A binder for this site on a nuclear transport factor 2 family protein has a mixed chemical problem to solve. Leucines, alanines and aromatic rings offer nonpolar surface to bury, but they lie among arginines, lysines and exposed loop backbone, which generally need either water or a polar partner.

Target sequence: MLAVLFAAIAIDGSAPPPQDTSPRPPSATASQAFDPAAVRAIEAAAYDYVDGQLEGDTARVARVLHPDLAKRAVRSRPDPDEVLGLRRMSRDELVDLTRQGALKTPREKWDRSVRVLDVAGNVAVARVETPWFVDHLNLGRFGDRWVIVNALWYAKPRAN

Starting design, a 64-residue minibinder: MDELDRLFETDPEAAVEVMLELDEAGMSGPEIYMLAFSADTEAARRVFKAFLPQRNARDRRRRQ

Predicted complex (target, then binder):
């Protein structure tokens, strides 16, 4: 009776299927591996940017913005005479709006994501999405810090 | 919203009151911001900036 019989009858299904060790093609947006520490730091900076605005945390937002931040939106209603219209916002304006709680939102409604799209030496690209807007961020590394230098964004159409 | 768009230009104090009513009805900060952003005029920008301190003052009273 036996331990031997249990060993011989052990359910092969309890072992995971053989792992596929073949190289997998990278995804379309991550065709090469990035340094994981850089990715984590860039993600943290992008989350400080978006989450700081959603919670009204001025210091959190300010510390990840370059003094010369170029934040621009592609306009949703371009003037016919301004075919290449952009709406600009300075770092100081963004920090002031955050201080005033312009985008404060209950945590359960955030539904936001961050994705690092590229890292090349001391520059990077990240995508931030919320239910209301998408930002493409350019970050630079200055010393040990990743800091947002550009943001190009648009407002999603309202769901009516 | 066509009415709000018109108020940004013609009666900014009324536009602020509309935003305050929307806030009290439960519209979130980003949603209200996008109303002004969609109009995309300097008048709409000024209205939103005037709305914020009034919303914050009402919020403080409700919490007390």
């Amino acid at each position: 009776m036996l331990a031997v019989l249990f060993a011989a009858i052990a359910i092969d299904g309890s072992a995971p299927p053989p792992q596929d060790t073949s190289p997998r093609p990278p995804s379309a947006t991550a065709s090469q591996a990035f340094d994981p520490a850089a990715v984590r730091a860039i993600e943290a900076a992008a989350y400080d940017y978006v989450d700081g605005q959603l919670e009204g945390d001025t210091a959190r937002v300010a510390r990840v913005l370059h003094p010369d931040l170029a934040k621009r939106a592609v306009r949703s209603r371009p003037d016919p005479d301004e075919v290449l219209g952009l709406r600009r916002m300075s770092r100081d304006e963004l920090v002031d709006l955050t201080r005033q709680g312009a985008l404060k939102t209950p945590r359960e409604k955030w539904d936001r994501s961050v994705r690092v799209l590229d890292v090349a030496g001391n520059v990077a690209v990240a995508r931030v999405e919320t239910p209301w807007f998408v930002d493409h961020l350019n970050l630079g590394r200055f010393g040990d810090r990743w800091v947002i230098v550009n943001a190009l964004w648009y407002a999603k159409p309202r769901a009516n | 919203m066509d009415e709000l768009d018109r108020l940004f230009e013609t009666d900014p104090e009324a536009a602020v009151e509309v935003m305050l009513e929307l806030d009290e009805a439960g519209m979130s900060g980003p949603e209200i911001y996008m109303l002004a952003f969609s109009a995309d005029t300097e008048a709409a920008r000024r209205v939103f900036k005037a709305f914020l301190p009034q919303r914050n003052a009402r919020d403080r009273r409700r919490r007390q």

The binder meets the target mainly through its third and fourth helices and the loop between them. Each step makes substitutions in the working design, the best variant so far, and is judged against it. All structures and changes in binding described here are computed predictions, and none has been measured.

## Step 1: Ala39→Ser and Leu52→Ser

Predicted binding after Ala39→Ser and Leu52→Ser is greatly reduced. Leu52, in helix 4, rests against target Gln100 and Ala102, whereas serine only grazes Gln100. Position 39 stays marginal, and binder Asp40 and Arg55 lose hydrogen bonds. Lost nonpolar bulk at 52 is a plausible cause, though the substitutions are not separated.

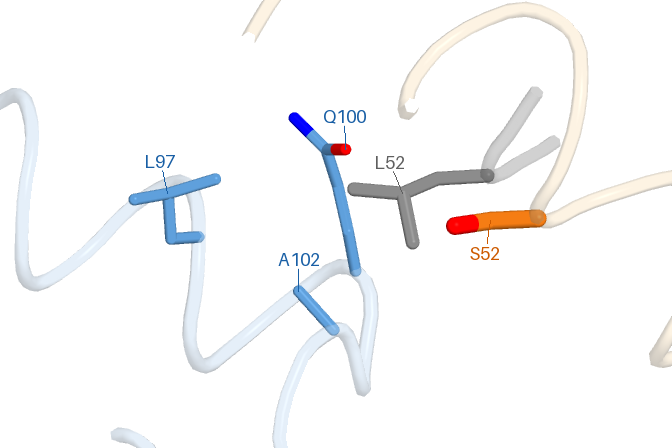
Leu52→Ser beside target Leu97, Gln100 and Ala102, with the old side chain gray, the new one orange and target residues blue. The close-ups each come from a single predicted structure, whose polar contacts are dashed; some don't hold up in repeat predictions, and the text doesn't count them.

## Step 2: Ala39→Met and Asn56→Ser

This step evaluates Ala39→Met with Asn56→Ser, and the variant is expected to bind far more weakly than the working design. Asn56 hydrogen-bonds to the backbone of target Gln100, which the shorter serine apparently cannot reach. Met39 finds no lasting partner, and binder Arg55 also lets go of Gln100.

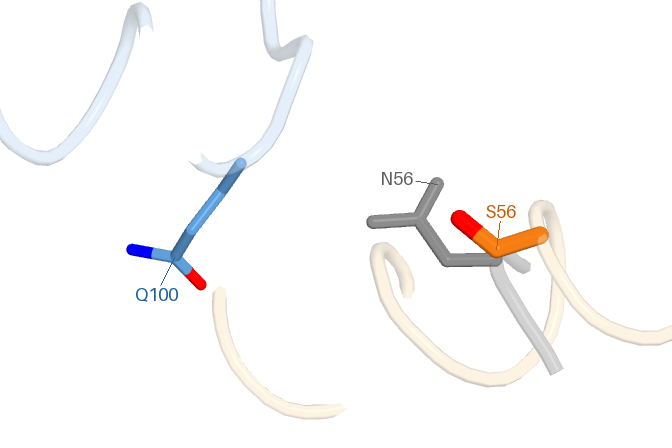
Asn56→Ser beside target Gln100.

## Step 3: Phe37→Leu and Arg55→Leu

Carrying Phe37→Leu and Arg55→Leu, the binder is predicted to bind worse. The Phe37 ring, on helix 3, spans target Ala73, Arg87, Trp153 and Ala155; leucine reaches only Arg87 and Trp153. At 55, leucine cannot replace arginine's hydrogen bonds to the backbone of target Gln100 and Gly101. Either loss could contribute.

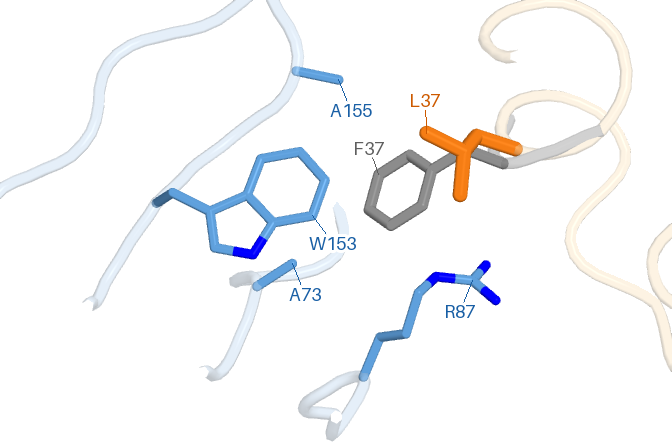
Phe37→Leu among target Ala73, Arg87, Trp153 and Ala155.

## Step 4: Asp2→Thr and Ser28→Gln

After Asp2→Thr and Ser28→Gln, computed binding improves. Ser28, in the loop before helix 3, only brushes target Trp132, while the longer glutamine lies against target Thr105, Pro106 and Lys109. Position 2 makes no stable contact in either form, so the added reach at 28 is the likelier explanation. Both substitutions enter the working design.

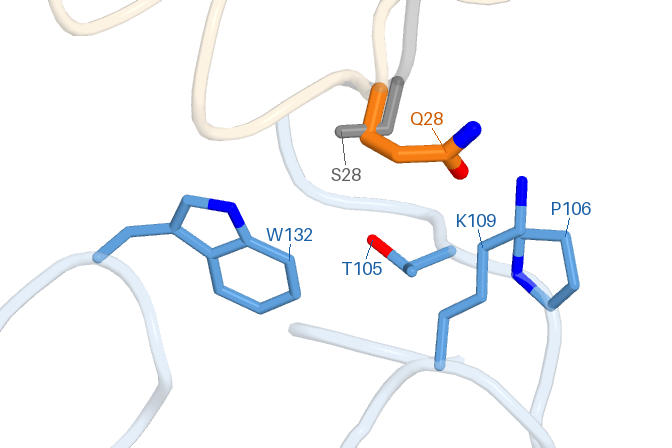
Ser28→Gln near target Thr105, Pro106, Lys109 and Trp132.

## Step 5: Lys49→Tyr and Leu52→Val

Testing Lys49→Tyr with Leu52→Val gives a variant modelled to bind more weakly. Lys49, in helix 4, forms a salt bridge with target Glu93; tyrosine offers a neutral hydrogen bond there and meets target Leu97. Valine keeps leucine's contacts with target Gln100 and Ala102, which suggests that the cost lies in the lost charge pair.

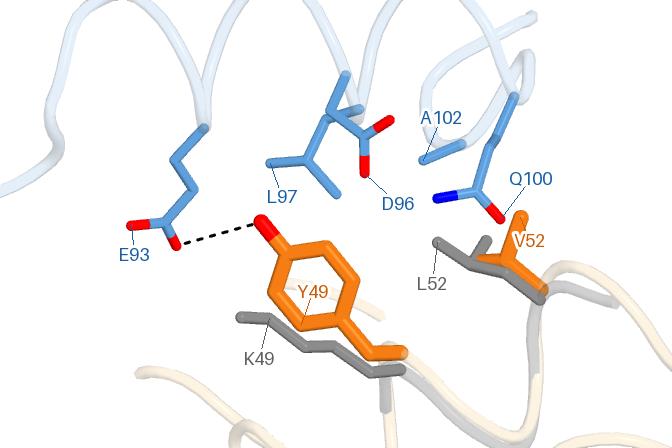
Lys49→Tyr and Leu52→Val with target Glu93, Leu97, Gln100 and Ala102.

## Step 6: Glu31→Asp and Tyr33→Phe

With Glu31→Asp and Tyr33→Phe, the binder is expected to bind much like the working design. Asp31 hydrogen-bonds to target Trp132, which glutamate only skims, and Phe33 keeps target Leu103 while adding Trp153. Preserving the charge and the ring probably makes these helix 3 changes tolerable, but neither is carried forward.

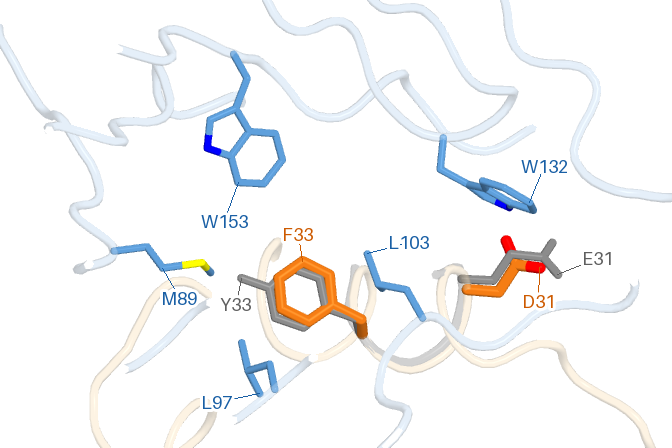
Glu31→Asp and Tyr33→Phe with target Leu103, Trp132 and Trp153.

## Step 7: Pro30→Met

Binding after Pro30→Met is predicted to improve. Proline, near the start of helix 3, touches target Leu103 and Trp132. Methionine keeps these and extends to target Leu54 and Phe133, while its backbone hydrogen-bonds to target Thr105 and the Leu103 backbone.

The gain plausibly has two sources: a flexible nonpolar chain fills more space, and the backbone acquires the amide hydrogen that proline lacks. Nearby, binder Gly26 and Glu31 engage target Lys109 as Gln28 withdraws from it. Met30 joins the working design.

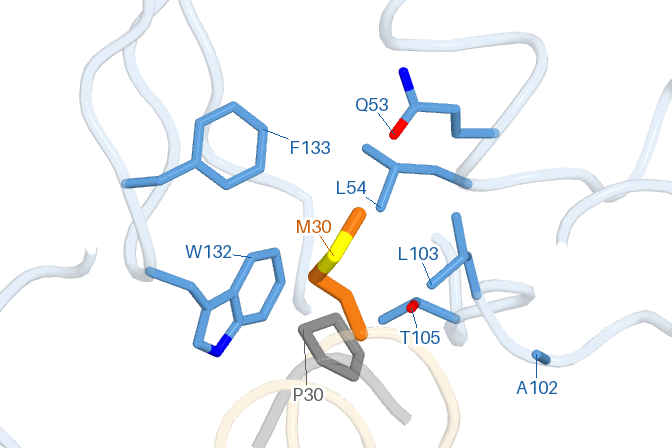
Pro30→Met among target Leu54, Leu103, Thr105, Trp132 and Phe133.

## Step 8: Gly26→Trp and Asp40→Gln

Evaluated together, Gly26→Trp and Asp40→Gln give far weaker predicted binding. In the working design, the Gly26 backbone hydrogen-bonds to target Lys109, and Asp40 forms salt bridges with target Arg75 and Arg87. The variant cannot be placed reliably on the target, so a crowded loop and a missing charge remain conjectures.

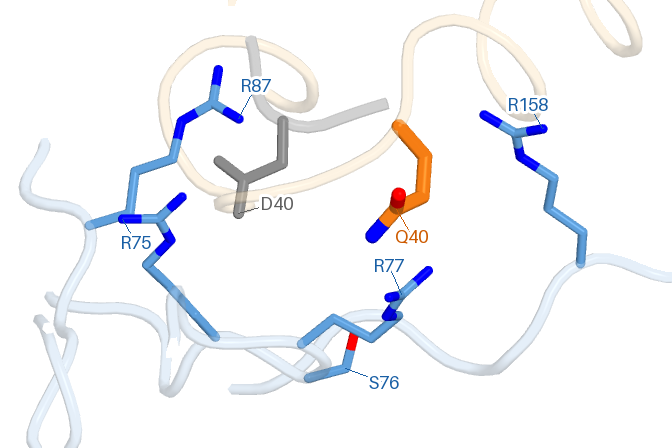
Asp40→Gln near target Arg75 and Arg87, with the variant laid onto the earlier design's pose.

## Step 9: Asp5→Leu and Phe48→Ile

Carrying Asp5→Leu and Phe48→Ile, the binder is modelled to bind far worse. Leucine removes the salt bridge from helix 1 to target Arg158, and isoleucine in helix 4 falls short of target Ala102, which the phenylalanine ring touches. Their shares of the loss cannot be separated.

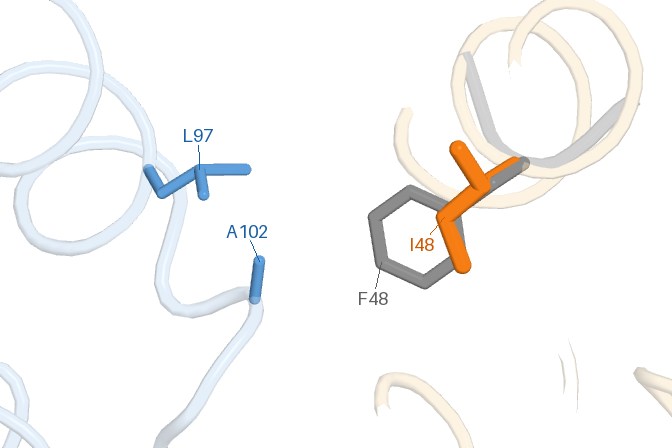
Phe48→Ile near target Leu97 and Ala102.

## Step 10: Glu31→Arg and Phe48→Val

Expected binding after Glu31→Arg and Phe48→Val falls sharply. Glu31 pairs with target Lys109 and lies against Trp132; arginine loses the salt bridge, hardly meets the ring and may repel the lysine. Val48, like isoleucine before it, loses target Ala102, hinting that smaller, β-branched side chains suit this position poorly.

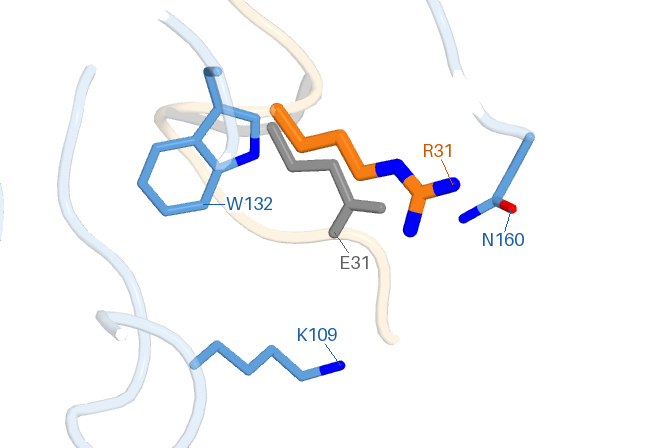
Glu31→Arg near target Lys109, Trp132 and Asn160.

## Step 11: Ser38→Ile

Ser38→Ile is evaluated alone, and the variant is predicted to bind about as strongly as the working design. Serine, in helix 3, sits at the fringe of target Ala155 and Arg158. Isoleucine remains just as peripheral, also brushing target Lys156, so its bulk seems to bury little. Serine is retained.

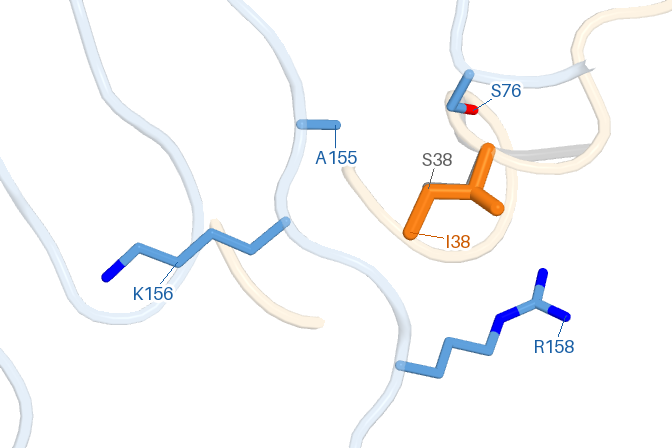
Ser38→Ile beside target Ala155, Lys156 and Arg158.

## Step 12: Asp5→Glu and Gln28→Ser

With Asp5→Glu and Gln28→Ser, the binder has about the same computed affinity. Glu5 preserves the salt bridge to target Arg158, and Ser28 settles against target Thr105. Gln28 has had only glancing contacts since Met30 arrived, which may explain why restoring serine now costs little. The working design stands.

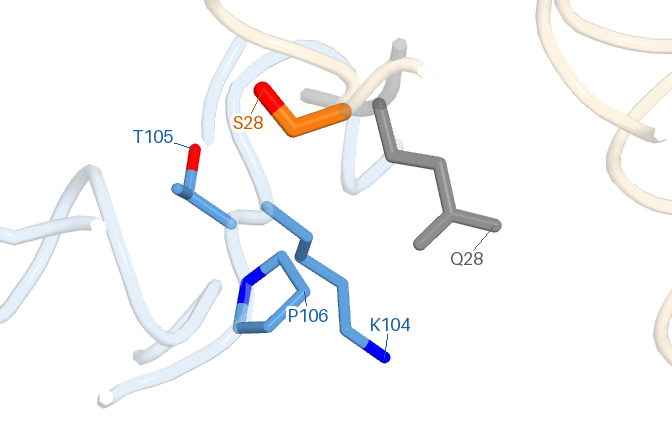
Gln28→Ser beside target Lys104, Thr105 and Pro106.

## Step 13: Asp5→Glu and Asp40→Glu

Predicted binding after Asp5→Glu and Asp40→Glu is essentially unchanged. Glu5 pairs with target Arg77 in place of Arg158. Glu40 keeps the salt bridge to target Arg75 and trades that to Arg87 for hydrogen bonds to the Ser76 and Arg77 backbone. This basic surface appears to accept either acid, and the aspartates stay.

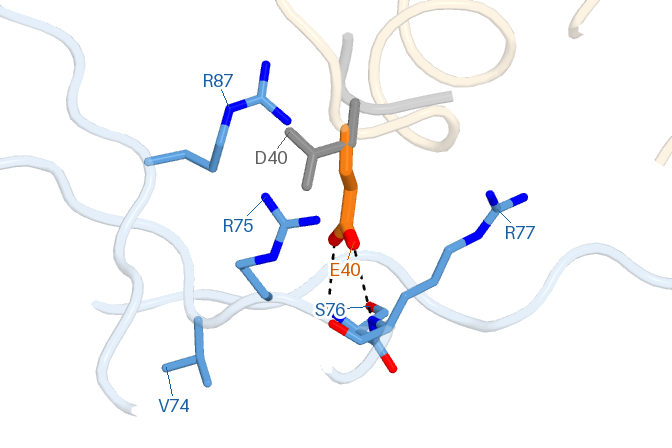
Asp40→Glu with target Arg75, Ser76, Arg77 and Arg87.

## Step 14: Gly29→Met and Tyr33→Met

This step evaluates Gly29→Met with Tyr33→Met, and modelled binding is far weaker. Gly29 lies lightly along the target loop from Ala102 to Thr105. Met29 presses against Ala102, while neighbouring Met30 loses target Leu54 and its backbone bond to Leu103, as though wedged away. Met33 also loses tyrosine's contact with target Leu97, so crowding may not be the whole cause.

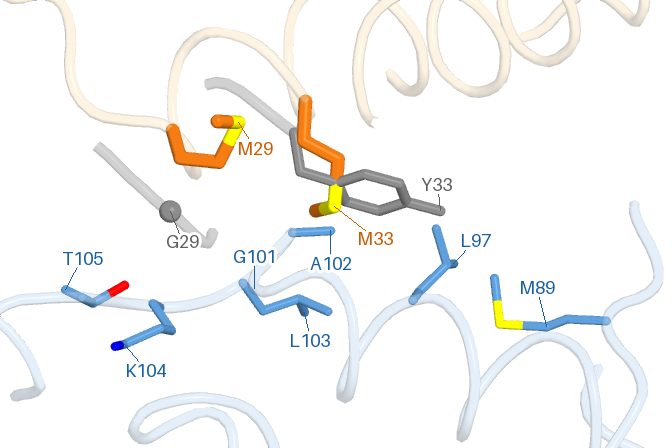
Gly29→Met and Tyr33→Met with target Leu97, Ala102, Leu103 and Thr105.

## Step 15: Ser38→Tyr and Arg55→Phe

Carrying Ser38→Tyr and Arg55→Phe, the binder is expected to bind far worse. Tyr38 makes firmer contact than serine with target Ala155 and Arg158 and hydrogen-bonds to the Lys156 backbone. However, Phe55 forfeits the bond to target Gly101, and binder Met30, Met34 and Leu35 all lose contacts. A local gain may thus be outweighed by disturbance elsewhere.

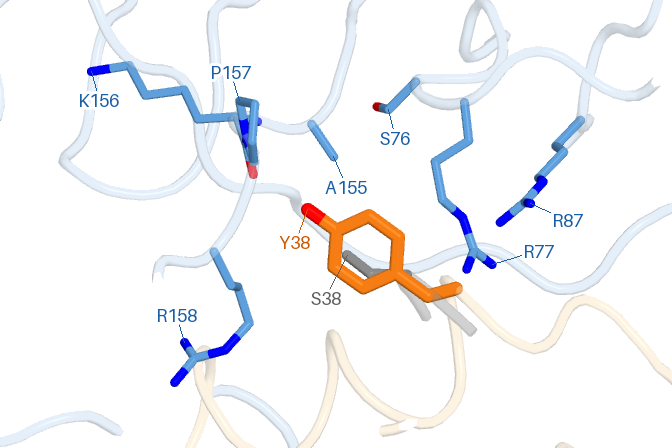
Ser38→Tyr beside target Ala155, Lys156 and Arg158.

## Step 16: Glu31→Leu and Arg45→Ala

After Glu31→Leu and Arg45→Ala, computed binding is greatly reduced. Arg45 has no lasting target contact in the working design, whereas Glu31 pairs with target Lys109, as leucine cannot. That points toward position 31, but the variant's placement is too uncertain for its contacts to explain the result.

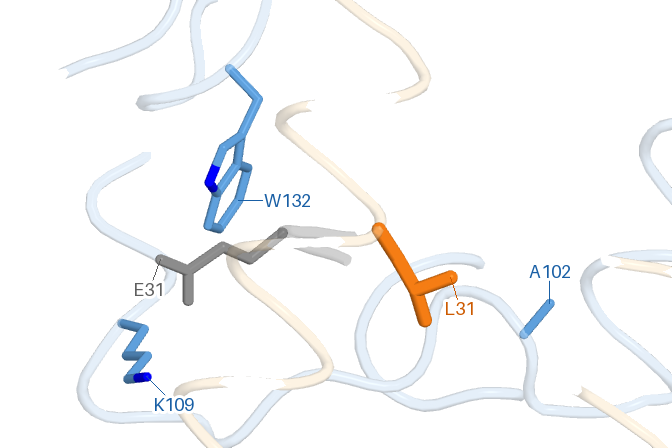
Glu31→Leu near target Lys109 and Trp132, with the variant laid onto the earlier design's pose.

## Step 17: Arg55→Leu

Tested alone, Arg55→Leu yields a binder predicted to bind more weakly. Arginine donates a hydrogen bond to the backbone of target Gly101, and leucine makes no stable contact. This isolates one substitution from step 3 and supports the value of a long polar donor here, while leaving the effect of Phe37→Leu unresolved.

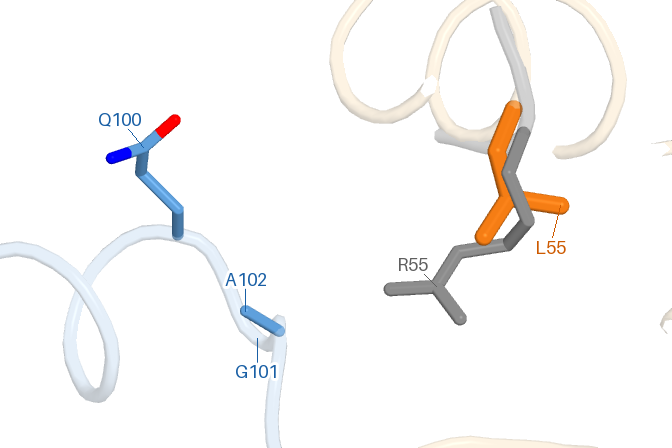
Arg55→Leu near target Gln100, Gly101 and Ala102.

## Step 18: Met1→Phe and Glu31→Ile

With Met1→Phe and Glu31→Ile, the binder is modelled to bind far worse. Position 1 remains peripheral, but Ile31 gives up target Lys109 and Trp132 and merely grazes Ala102. The binder shifts, gaining hydrogen bonds to target Arg75 while its Gly26 and Met30 lose contacts. An acid at 31 may help hold this end of helix 3 in place.

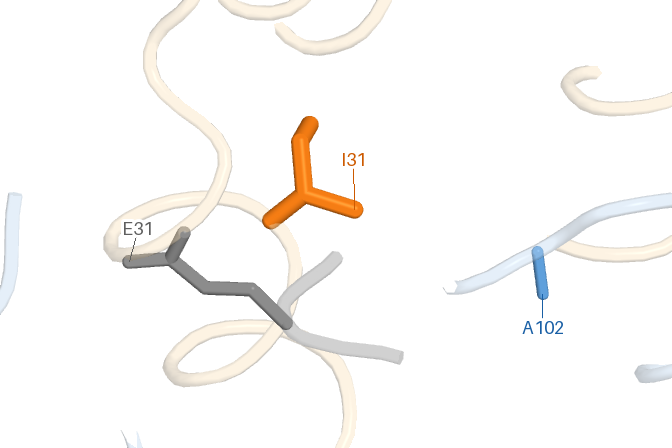
Glu31→Ile near target Ala102, with the old binder laid onto the new pose.

## Step 19: Leu35→Tyr and Leu52→Val

Binding after Leu35→Tyr and Leu52→Val is predicted to improve. Tyr35, in helix 3, keeps leucine's contact with target Arg158 and adds a hydrogen bond to it through the binder backbone. Val52 still meets target Gln100 and Ala102, and binder Met30 gains target Gln53. Since valine also appears in the unfavourable step 5, tyrosine is the likelier contributor, though neither is tested alone. Both are kept.

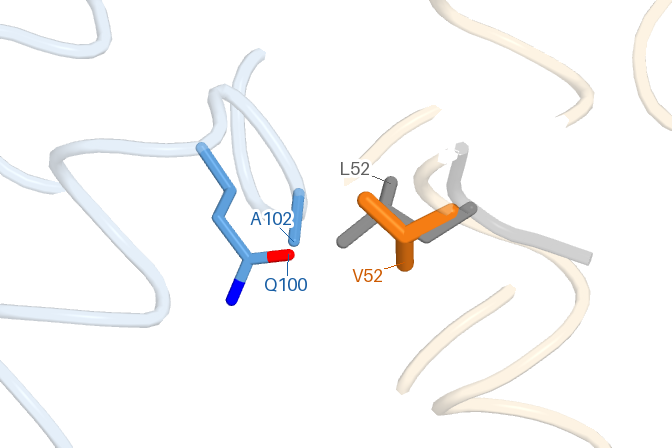
Leu52→Val beside target Gln100 and Ala102.

## The resulting design

The best design in the series carries Asp2→Thr, Ser28→Gln, Pro30→Met, Leu35→Tyr and Leu52→Val, and is predicted to bind far better than the starting design.

Final sequence: MTELDRLFETDPEAAVEVMLELDEAGMQGMEIYMYAFSADTEAARRVFKAFVPQRNARDRRRRQ

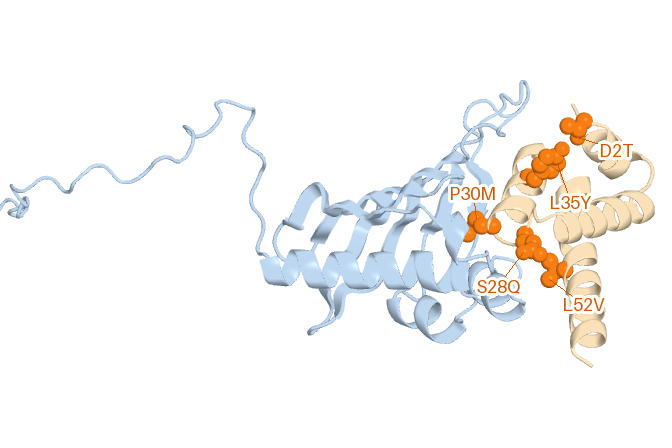
The whole final complex, with the target pale blue, the binder pale orange and side chains that differ from the start as orange spheres.

## What this target wants

The predictions favour a nonpolar face on binder helix 3. The clearest evidence is for methionine at 30, which reaches among target Leu54, Leu103, Trp132 and Phe133 while its backbone bonds to the adjacent target loop. Binder Met34 and aromatic rings at 33, 35 and 37 extend this face, although their individual contributions are not isolated.

Around it, the predictions favour acids at binder positions 5, 31 and 40, facing target Arg158, Lys109, and Arg75 with Arg87, respectively. Aspartate and glutamate are both tolerated, whereas every variant lacking one of these charges fares far worse, always alongside a second substitution. On helix 4, the preferred pattern is phenylalanine at 48, lysine at 49, leucine or valine at 52, and the donors Arg55 and Asn56 directed at the backbone of target Gly101 and Gln100.

The changes to avoid, on these predictions, are removing those acids or donors, shrinking Phe48, placing serine at 52, and probably adding bulk at the binder's loop glycines 26 and 29. A new contact seems to be worth little if it unsettles those around Met30.